The target is the transcriptional regulator MraZ from Bacteroidota.

Target sequence: MFTFIGDFACRTDAKGRVVFPSAFKKGLGEGDVRLVVRKDLFESCLVIYPFSVWEEELSRIRAKLNPYNREHNRFLRNFFRGSAEVSLDGNGRFLIPKRLMEQIDAAREVVLLGVDRCIEVWSKEVYDEEDLSREGLGDLAEKILGESGSGDEIR

Starting binder sequence: SEDLRMKLEFFRIGAATNPERALRRMFREAAKNGELKELVEGLAEIVREVAREDGPEAAEELMQEIRTVMEREGMSPEVVDRIMEQLRRAAAQ

Modelled complex:
């Protein structure tokens, strides 16, 4: 099992290609240059899977879903939608499709963040701002939980 | 909402690449959309499933991760304790 660790500031070239960090290359199989890139459901980032990890994740996900369940089928469709298979070129670069970069509002500067079996791609601007939004949740949650005393309280 | 239910399902099956950030985003969006009760009910169901399938230690680890997220997001201790009690009850079912 390989674990991706670390963050790396990268810059796209004129064609939208990014250098795959050398520190992450051990997470690819011998001679394996295929990657899958998709938009994350929760965060404003992309997720890069080595193809073998992608296959493992698909197998695990399908094992937990009921093929006769309409919600699960819609979930699978959304999970696959917009995913792209890309390959490292001879210079160790890969092309991130423009439509995916636009979905995370990325310009030319990105951060590639290792997250265990996967790599996340963030706009550099968004990545640097992540900690700035912490203070409001507590006040809002208490207002909602306290104000819903007419029977909508969590307890 | 259908969006929250899909996110809970994605989280339940372990498909989130960063579970801590996934929880943070669900709390933030649920609070914004007035769906915090639905989120907590969904998390309680996941905790119960983990307790039944993977045992009480796994459920306790998940509950502690949820507590950590709520605390780091600045929720008051009183609110955190109420939510944690709901999760503990679910784990016991």
């Amino acid at each position: 099992m390989f674990t991706f660790i670390g963050d790396f500031a990268c810059r796209t070239d004129a064609k939208g290609r990014v250098v795959f960090p050398s520190a992450f290359k051990k997470g690819l199989g011998e001679g394996d240059v295929r990657l899958v890139v998709r938009k994350d459901l929760f965060e404003s980032c992309l997720v890069i899977y080595p193809f073998s990890v992608w296959e493992e994740e698909l197998s695990r996900i399908r094992a937990k879903l009921n093929p006769y369940n309409r919600e699960h089928n819609r979930f699978l469709r959304n999970f696959f939608r917009g995913s792209a298979e890309v390959s490292l070129d001879g210079n160790g670069r890969f092309l991130i499709p423009k439509r995916l970069m636009e979905q995370i509002d990325a310009a030319r500067e990105v951060v590639l963040l290792g997250v265990d079996r996967c790599i996340e791609v963030w706009s550099k601007e968004v990545y640097d701002e992540e900690d700035l939004s912490r203070e409001g949740l507590g006040d809002l949650a208490e207002k909602i939980l306290g104000e819903s005393g007419s029977g909508d309280e969590i307890r | 909402s259908e969006d929250l239910r899909m996110k809970l399902e994605f989280f339940r099956i372990g498909a989130a690449t960063n579970p801590e950030r996934a929880l943070r985003r669900m709390f933030r969006e649920a609070a914004k959309n007035g769906e915090l009760k639905e989120l907590v009910e969904g998390l309680a169901e996941i905790v119960r499933e983990v307790a039944r399938e993977d045992g009480p230690e796994a459920a306790e680890e998940l509950m502690q991760e949820i507590r950590t997220v709520m605390e780091r997001e600045g929720m008051s201790p009183e609110v955190v304790d109420r939510i944690m009690e709901q999760l503990r009850r679910a784990a016991a079912q």

All structures and binding effects here come from computational predictions of the interface, not from measurements.

## Round 1: A15Q and T17L

In the binder's first loop, Ala15 rests against target Ile61, while Thr17 touches Val47 and Cys118 and hydrogen-bonds to Glu120. Our model estimates that A15Q with T17L diminishes binding, so the starting design remains the baseline. The variant cannot be placed reliably on the target. Leucine lacks threonine's hydroxyl and glutamine needs more room than alanine, so either could be responsible.

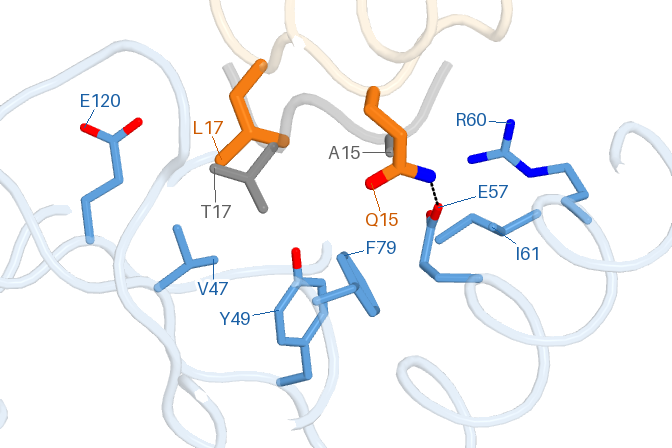
T17L and A15Q near target Val47, Ile61 and Glu120, with old side chains gray, new ones orange and target residues blue. Dashes in these pictures mark polar contacts in a single prediction; a bond that most other predictions lack is treated as absent in the text.

## Round 2: F10N and A31R

Binder Phe10, on helix 1, sits among target Leu41, Phe42, Phe75 and Phe79. Ala31, on helix 2, touches target Leu140. The F10N/A31R mutant is predicted to bind far less avidly than the baseline and is dropped. No dependable pose emerges. Both substitutions put polar groups against hydrophobic surface, which probably costs hydration and packing.

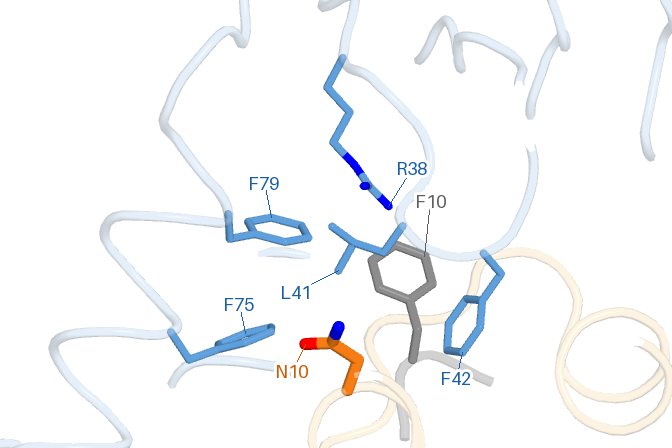
F10N with target Leu41, Phe42, Phe75 and Phe79.

## Round 3: R21N and K37D

Binder Arg21, on helix 2, lies against target Glu43 and Trp122, and Lys37, on helix 3, against target Ile154. R21N with K37D seems to diminish predicted affinity sharply, and the baseline stands. The binding geometry is uncertain. Losing two long, positive side chains may suit this acidic part of the target poorly.

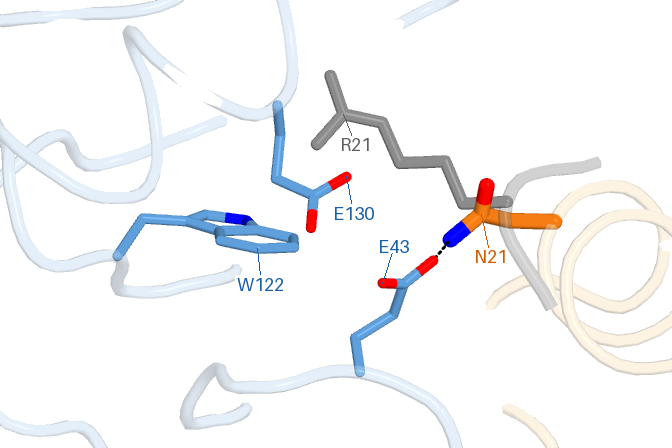
R21N with target Glu43, Trp122 and Glu130.

## Round 4: T17P and V79E

T17P replaces the loop threonine bonded to target Glu120, and V79E replaces a helix 5 valine touching target Leu145. Our model estimates weaker binding, and neither is kept. The binder shifts: Pro17 retains only target Val47, and Glu79 has no lasting partner. The lost hydrogen bond and lost hydrophobic contact may both matter.

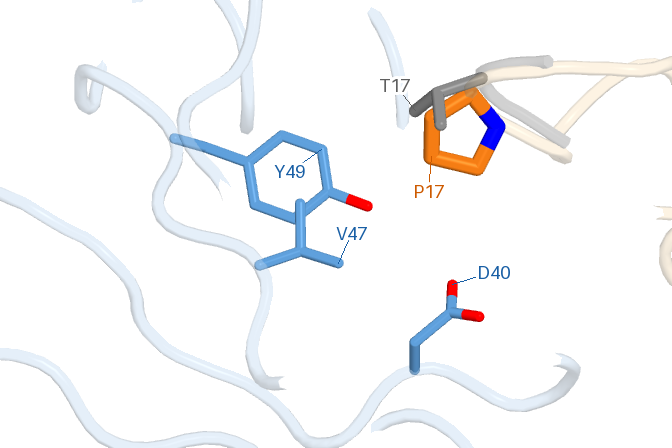
T17P near target Asp40, Val47 and Tyr49, with the old binder laid onto the new pose.

## Round 5: M6S, K37H and V79I

Binder Met6, on helix 1, contacts target Phe75 and Asn78, while Lys37 and Val79 meet target Ile154 and Leu145, respectively. The triple mutant is expected to bind less avidly and is set aside. Its placement is unresolved. Serine may be too short to replace methionine's packing, but its effect is not isolated.

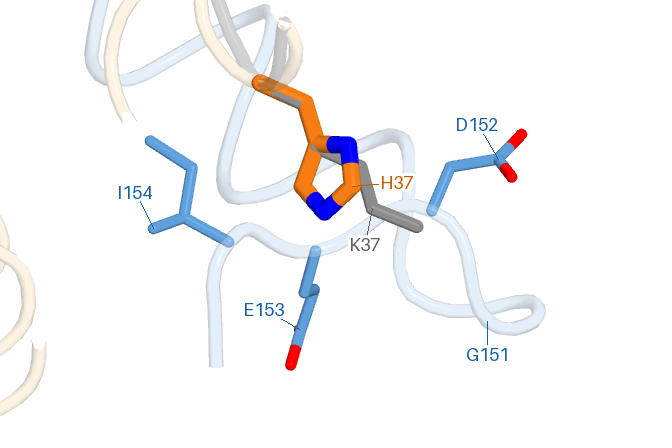
K37H near target Asp152, Glu153 and Ile154, with the variant laid onto the earlier pose.

## Round 6: R25A and E73S

Binder Arg25, on helix 2, touches target Phe42 and forms salt bridges with Glu43 and Glu130. Binder Glu73, on helix 4, contacts target Leu137 and shares a backbone hydrogen bond with Gly138. R25A with E73S seems to enhance predicted affinity, and both enter the baseline.

Ala25 fits against target Phe42 and Glu43, Ser73 keeps target Leu137, and the first loop makes new hydrogen bonds to target Glu57 and Arg60. Smaller side chains may let the binder settle in a way that outweighs the lost salt bridges.

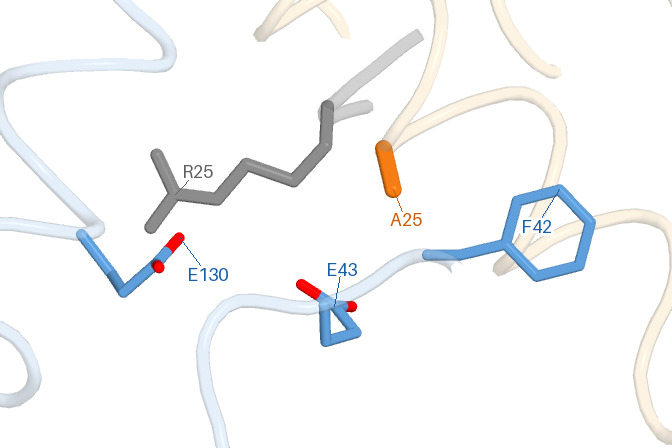
R25A with target Phe42, Glu43 and Glu130.

## Round 7: A16F and F27L

Binder Ala16, in the first loop, touches target Phe42, while Phe27, on helix 2, only grazes target Leu137. Our model estimates that A16F with F27L diminishes binding, so both are discarded. Each new residue keeps the same partner, but the pose moves and the loop trades its new hydrogen bonds for its earlier contacts. The added ring may displace the loop.

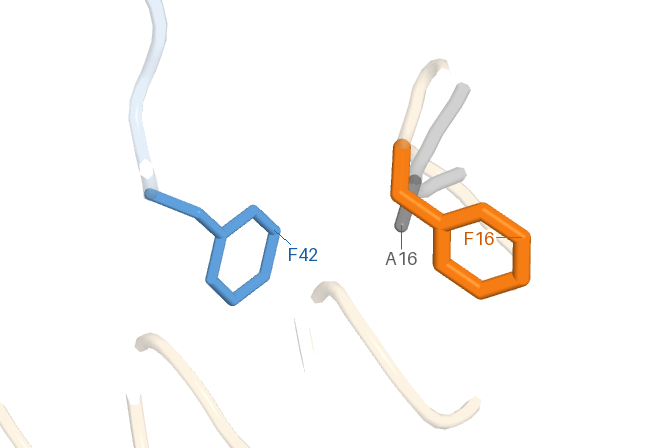
A16F beside target Phe42, with the old binder laid onto the new pose.

## Round 8: E9F, M75F and V79L

Binder Glu9, on helix 1, hydrogen-bonds to target His72 and touches target Phe75. The binder's loop residue Met75 meets target Ala141, and Val79 now meets target Glu142. The triple mutant is predicted to bind more avidly and becomes the baseline.

Phe9 nestles among target Leu65, His72 and Phe75. Binder Phe75 covers target Leu137 and Ala141, and Leu79 reaches target Ala141 and Leu145. Helix 1 also gains salt bridges to target Glu71 and Arg74. Fuller coverage of both hydrophobic patches probably helps, though no single substitution can take the credit.

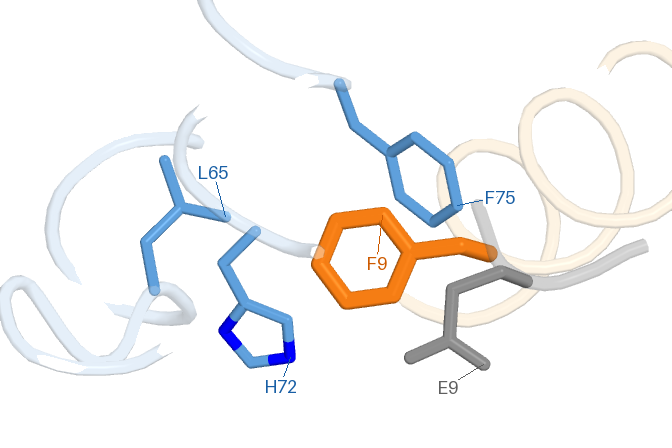
E9F with target Leu65, His72 and Phe75.

## Round 9: M6W, F9L and R28I

Binder Met6 and Phe9 both lean on target Phe75. Arg28, on helix 2, pairs with target Glu130 and hydrogen-bonds to Ser133. Our model estimates that these substitutions reduce binding, and the baseline holds. Trp6 keeps only target Phe75, Leu9 keeps only target His72, and Ile28 merely brushes target Leu137. Thinner packing and the missing salt bridge are plausible causes.

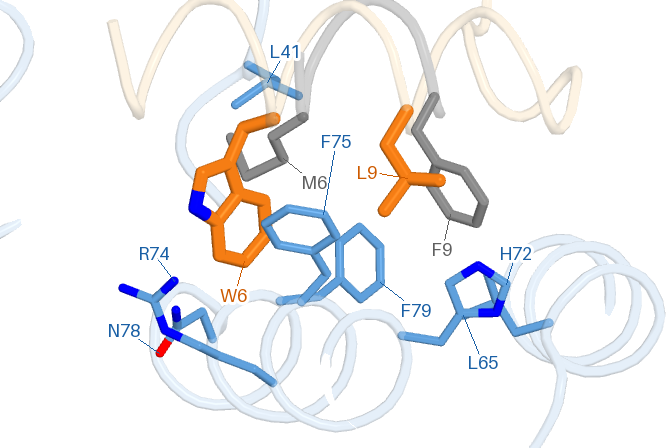
M6W and F9L with target Leu65, His72, Phe75 and Asn78.

## Round 10: K7L and F10K

On binder helix 1, Lys7 touches target Phe42, and Phe10 contacts target Leu41, Phe75 and Phe79. The K7L/F10K mutant is expected to bind far less avidly and is rejected. Leu7 preserves the Phe42 contact. Lys10 lies along target Phe42 and Phe75 and hydrogen-bonds to the Leu41 backbone, probably too little compensation for a charge in a hydrophobic site. This agrees with round 2, though neither round changes Phe10 alone.

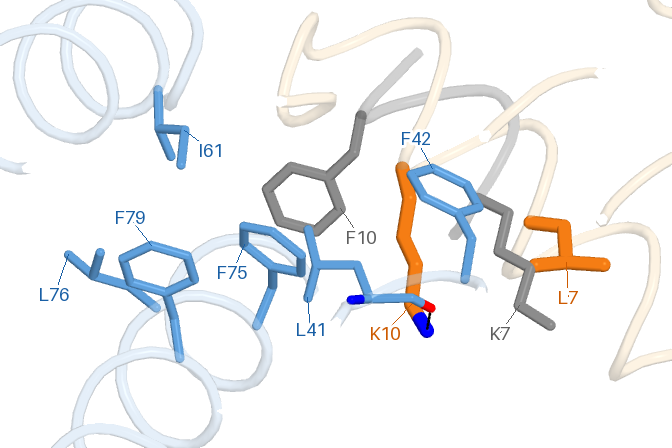
F10K and K7L with target Leu41, Phe42, Phe75 and Phe79.

## Round 11: L36R and R72E

Binder Leu36, on helix 3, contacts target Ala141, Ile144 and Leu145. Arg72, on helix 4, has a backbone hydrogen bond with target Arg134. L36R with R72E seems to leave predicted affinity about intact, and the baseline is unchanged. In a shifted pose, Arg36 forms a salt bridge with target Asp152 and Glu72 has no stable contact. That bridge and new packing against target Ile154 may offset the losses.

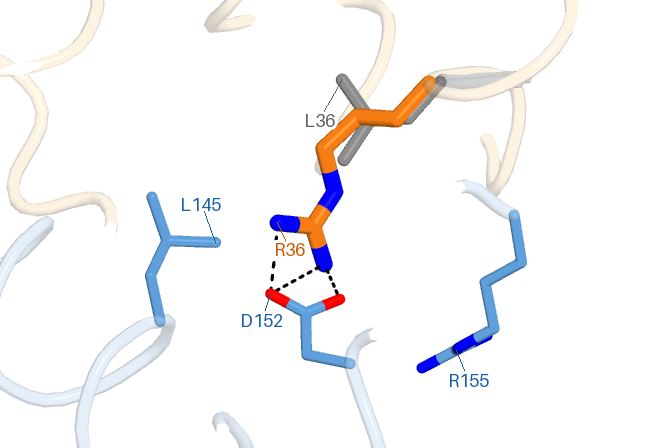
L36R near target Leu145, Asp152 and Arg155, with the old binder laid onto the new pose.

## Round 12: T17D, A25R and R72Q

Binder Thr17 now only skims target Tyr49 and Cys118, Ala25 touches target Phe42 and Glu43, and Arg72 bonds to target Arg134. Our model estimates diminished binding for the three substitutions, and none is retained. Arg25 regains its bridge to target Glu43, but Gln72 loses contact and Asp17 lands near target Asp40 and Glu57. Repulsion between these acids likely contributes.

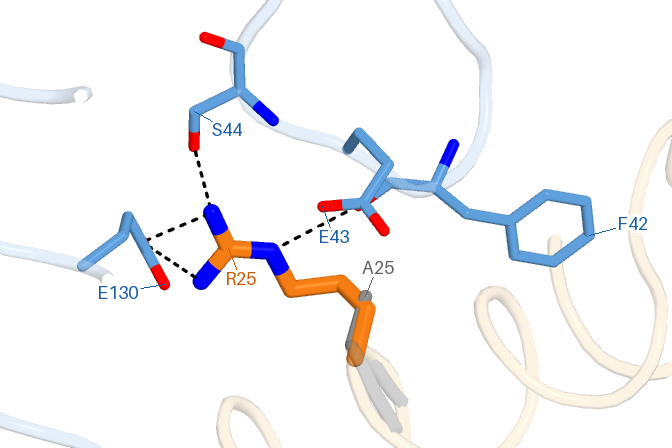
A25R with target Phe42, Glu43 and Glu130.

## Round 13: F11K, S73Y and G74N

Binder Phe11, on helix 1, touches target Phe42. Ser73 meets target Leu137 and the Gly138 backbone, which the binder's neighbouring loop residue Gly74 also lies near. The triple mutant is predicted to bind much less avidly and is dropped. With no trustworthy pose, the cause is open: lysine removes aromatic packing, while the larger residues may crowd a close backbone approach.

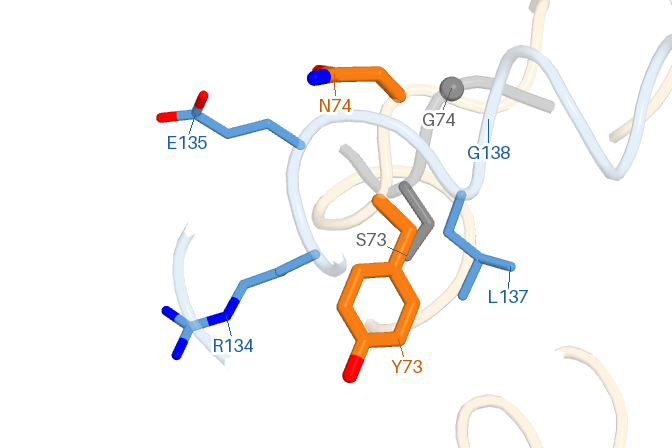
S73Y and G74N with target Arg134, Leu137 and Gly138.

## Round 14: K7F, A22I and A31Y

Binder Lys7 and helix 2 residue Ala22 both contact target Phe42, and Ala31 contacts target Leu140. Together, K7F, A22I and A31Y seem to diminish predicted affinity greatly, so the baseline stays. The model finds no convincing arrangement. The alanine sites may lack room for bulk, which would also fit A31R in round 2.

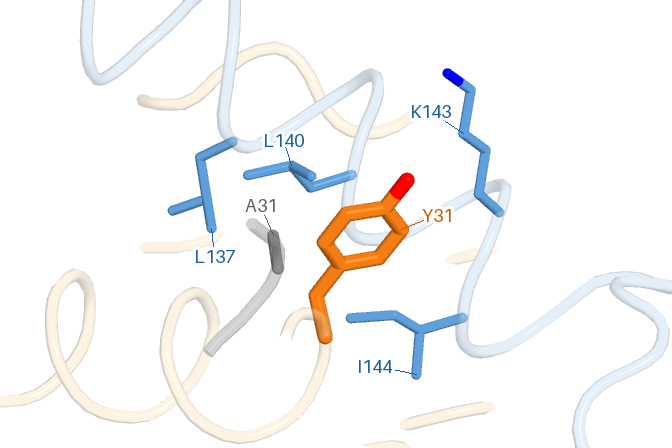
A31Y with target Leu137, Leu140 and Ile144.

## Round 15: E2I and A25L

Binder Glu2, on helix 1, forms a salt bridge with target Arg74, close to the like-charged Glu71. Ala25 sits against target Phe42 and Glu43. Our model estimates that E2I with A25L lowers binding, and neither advances. Ile2 touches target Glu71 and Phe75, and Leu25 keeps alanine's partners, but binder Phe11 leaves target Phe42. The lost bridge or crowding around Phe42 could explain this.

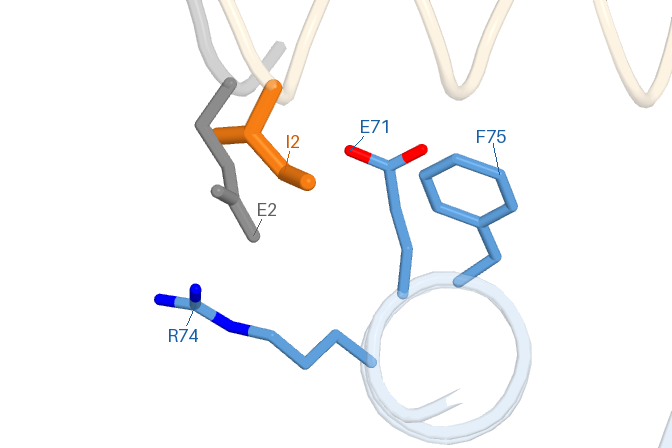
E2I with target Glu71, Arg74 and Phe75.

## Round 16: A16L and R21P

Binder Ala16 touches target Phe42, and Arg21 now forms salt bridges with target Glu43 and Glu120. The A16L/R21P mutant is expected to bind less avidly and is not kept. Leu16 finds no steady partner, while Pro21 touches target Glu43 without charge pairing. Both losses may count, and proline may also disturb helix 2.

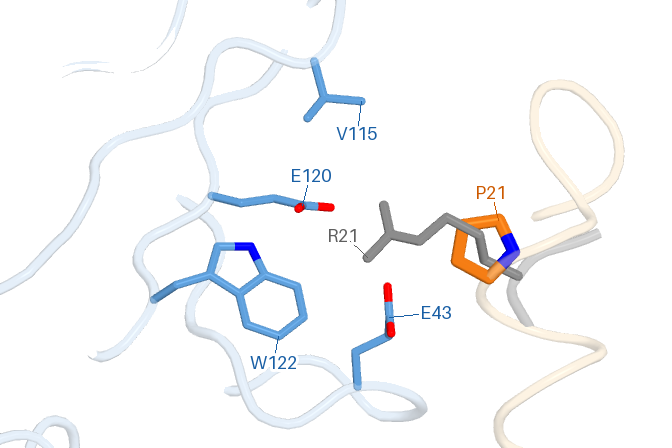
R21P with target Glu43, Glu120 and Trp122.

## Round 17: I13H and E29S

Binder Ile13, at the end of helix 1, contacts target Ile61 and Lys64. Glu29, on helix 2, has no consistent target contact. I13H with E29S seems to enhance predicted affinity, and both are carried forward. His13 lies against target Leu65, while Ser29 remains unengaged. Binder Ala15 recovers a backbone hydrogen bond with target Arg60, and Lys37 reaches target Leu145. Other contacts disappear, so these changes do not clearly explain the gain.

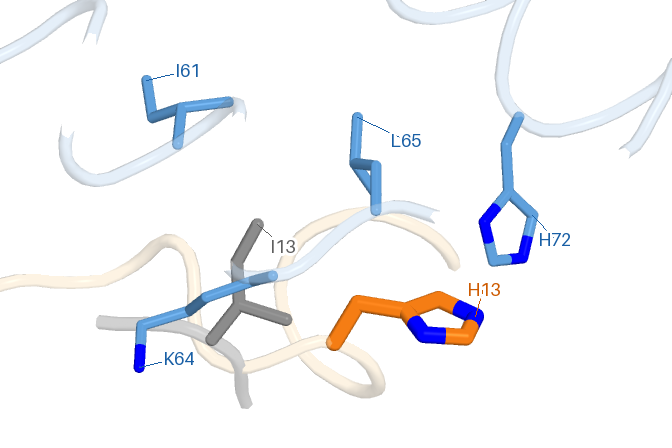
I13H with target Ile61, Lys64, Leu65 and His72.

## Final design

The round 17 design is the best overall and is predicted to bind far better than the start. It carries E9F, I13H, R25A, E29S, E73S, M75F and V79L.

Final binder sequence: SEDLRMKLFFFRHGAATNPERALRAMFRSAAKNGELKELVEGLAEIVREVAREDGPEAAEELMQEIRTVMERSGFSPELVDRIMEQLRRAAAQ

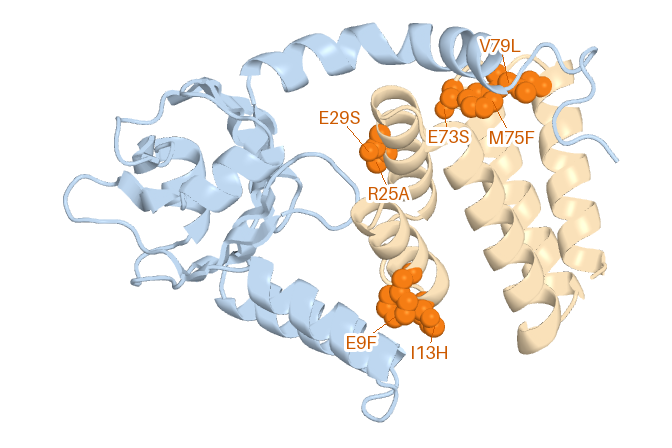
The final complex, with the target pale blue, the binder pale orange and side chains that differ from the start as orange spheres.

## What the predictions favor

Every round combines substitutions, so preferences at single positions are inferences. The predictions favor an aromatic face on binder helix 1: Phe9, Phe10 and Phe11, supported by Met6 and His13, cover target Leu41, Phe42, Leu65, His72 and Phe75. A second patch, from target Leu137 to Leu145, suits hydrophobic binder residues such as Phe75 and Leu79. Position 36 is more tolerant, accepting arginine in a shifted pose.

Small side chains are favored where the chains come close: binder Ala16, Ala22 and Ala25 around target Phe42, Ala31 at target Leu140, and Ser73 and Gly74 near target Gly138. Complementary charges complete the interface, with binder Glu2 facing target Arg74, Arg21 facing target Glu43 and Glu120, and Arg28 facing target Glu130.

The predictions argue against polar or charged replacements for binder Phe10 and Phe11, an acid at position 17, removal of Arg21, and added bulk at the closely packed alanines.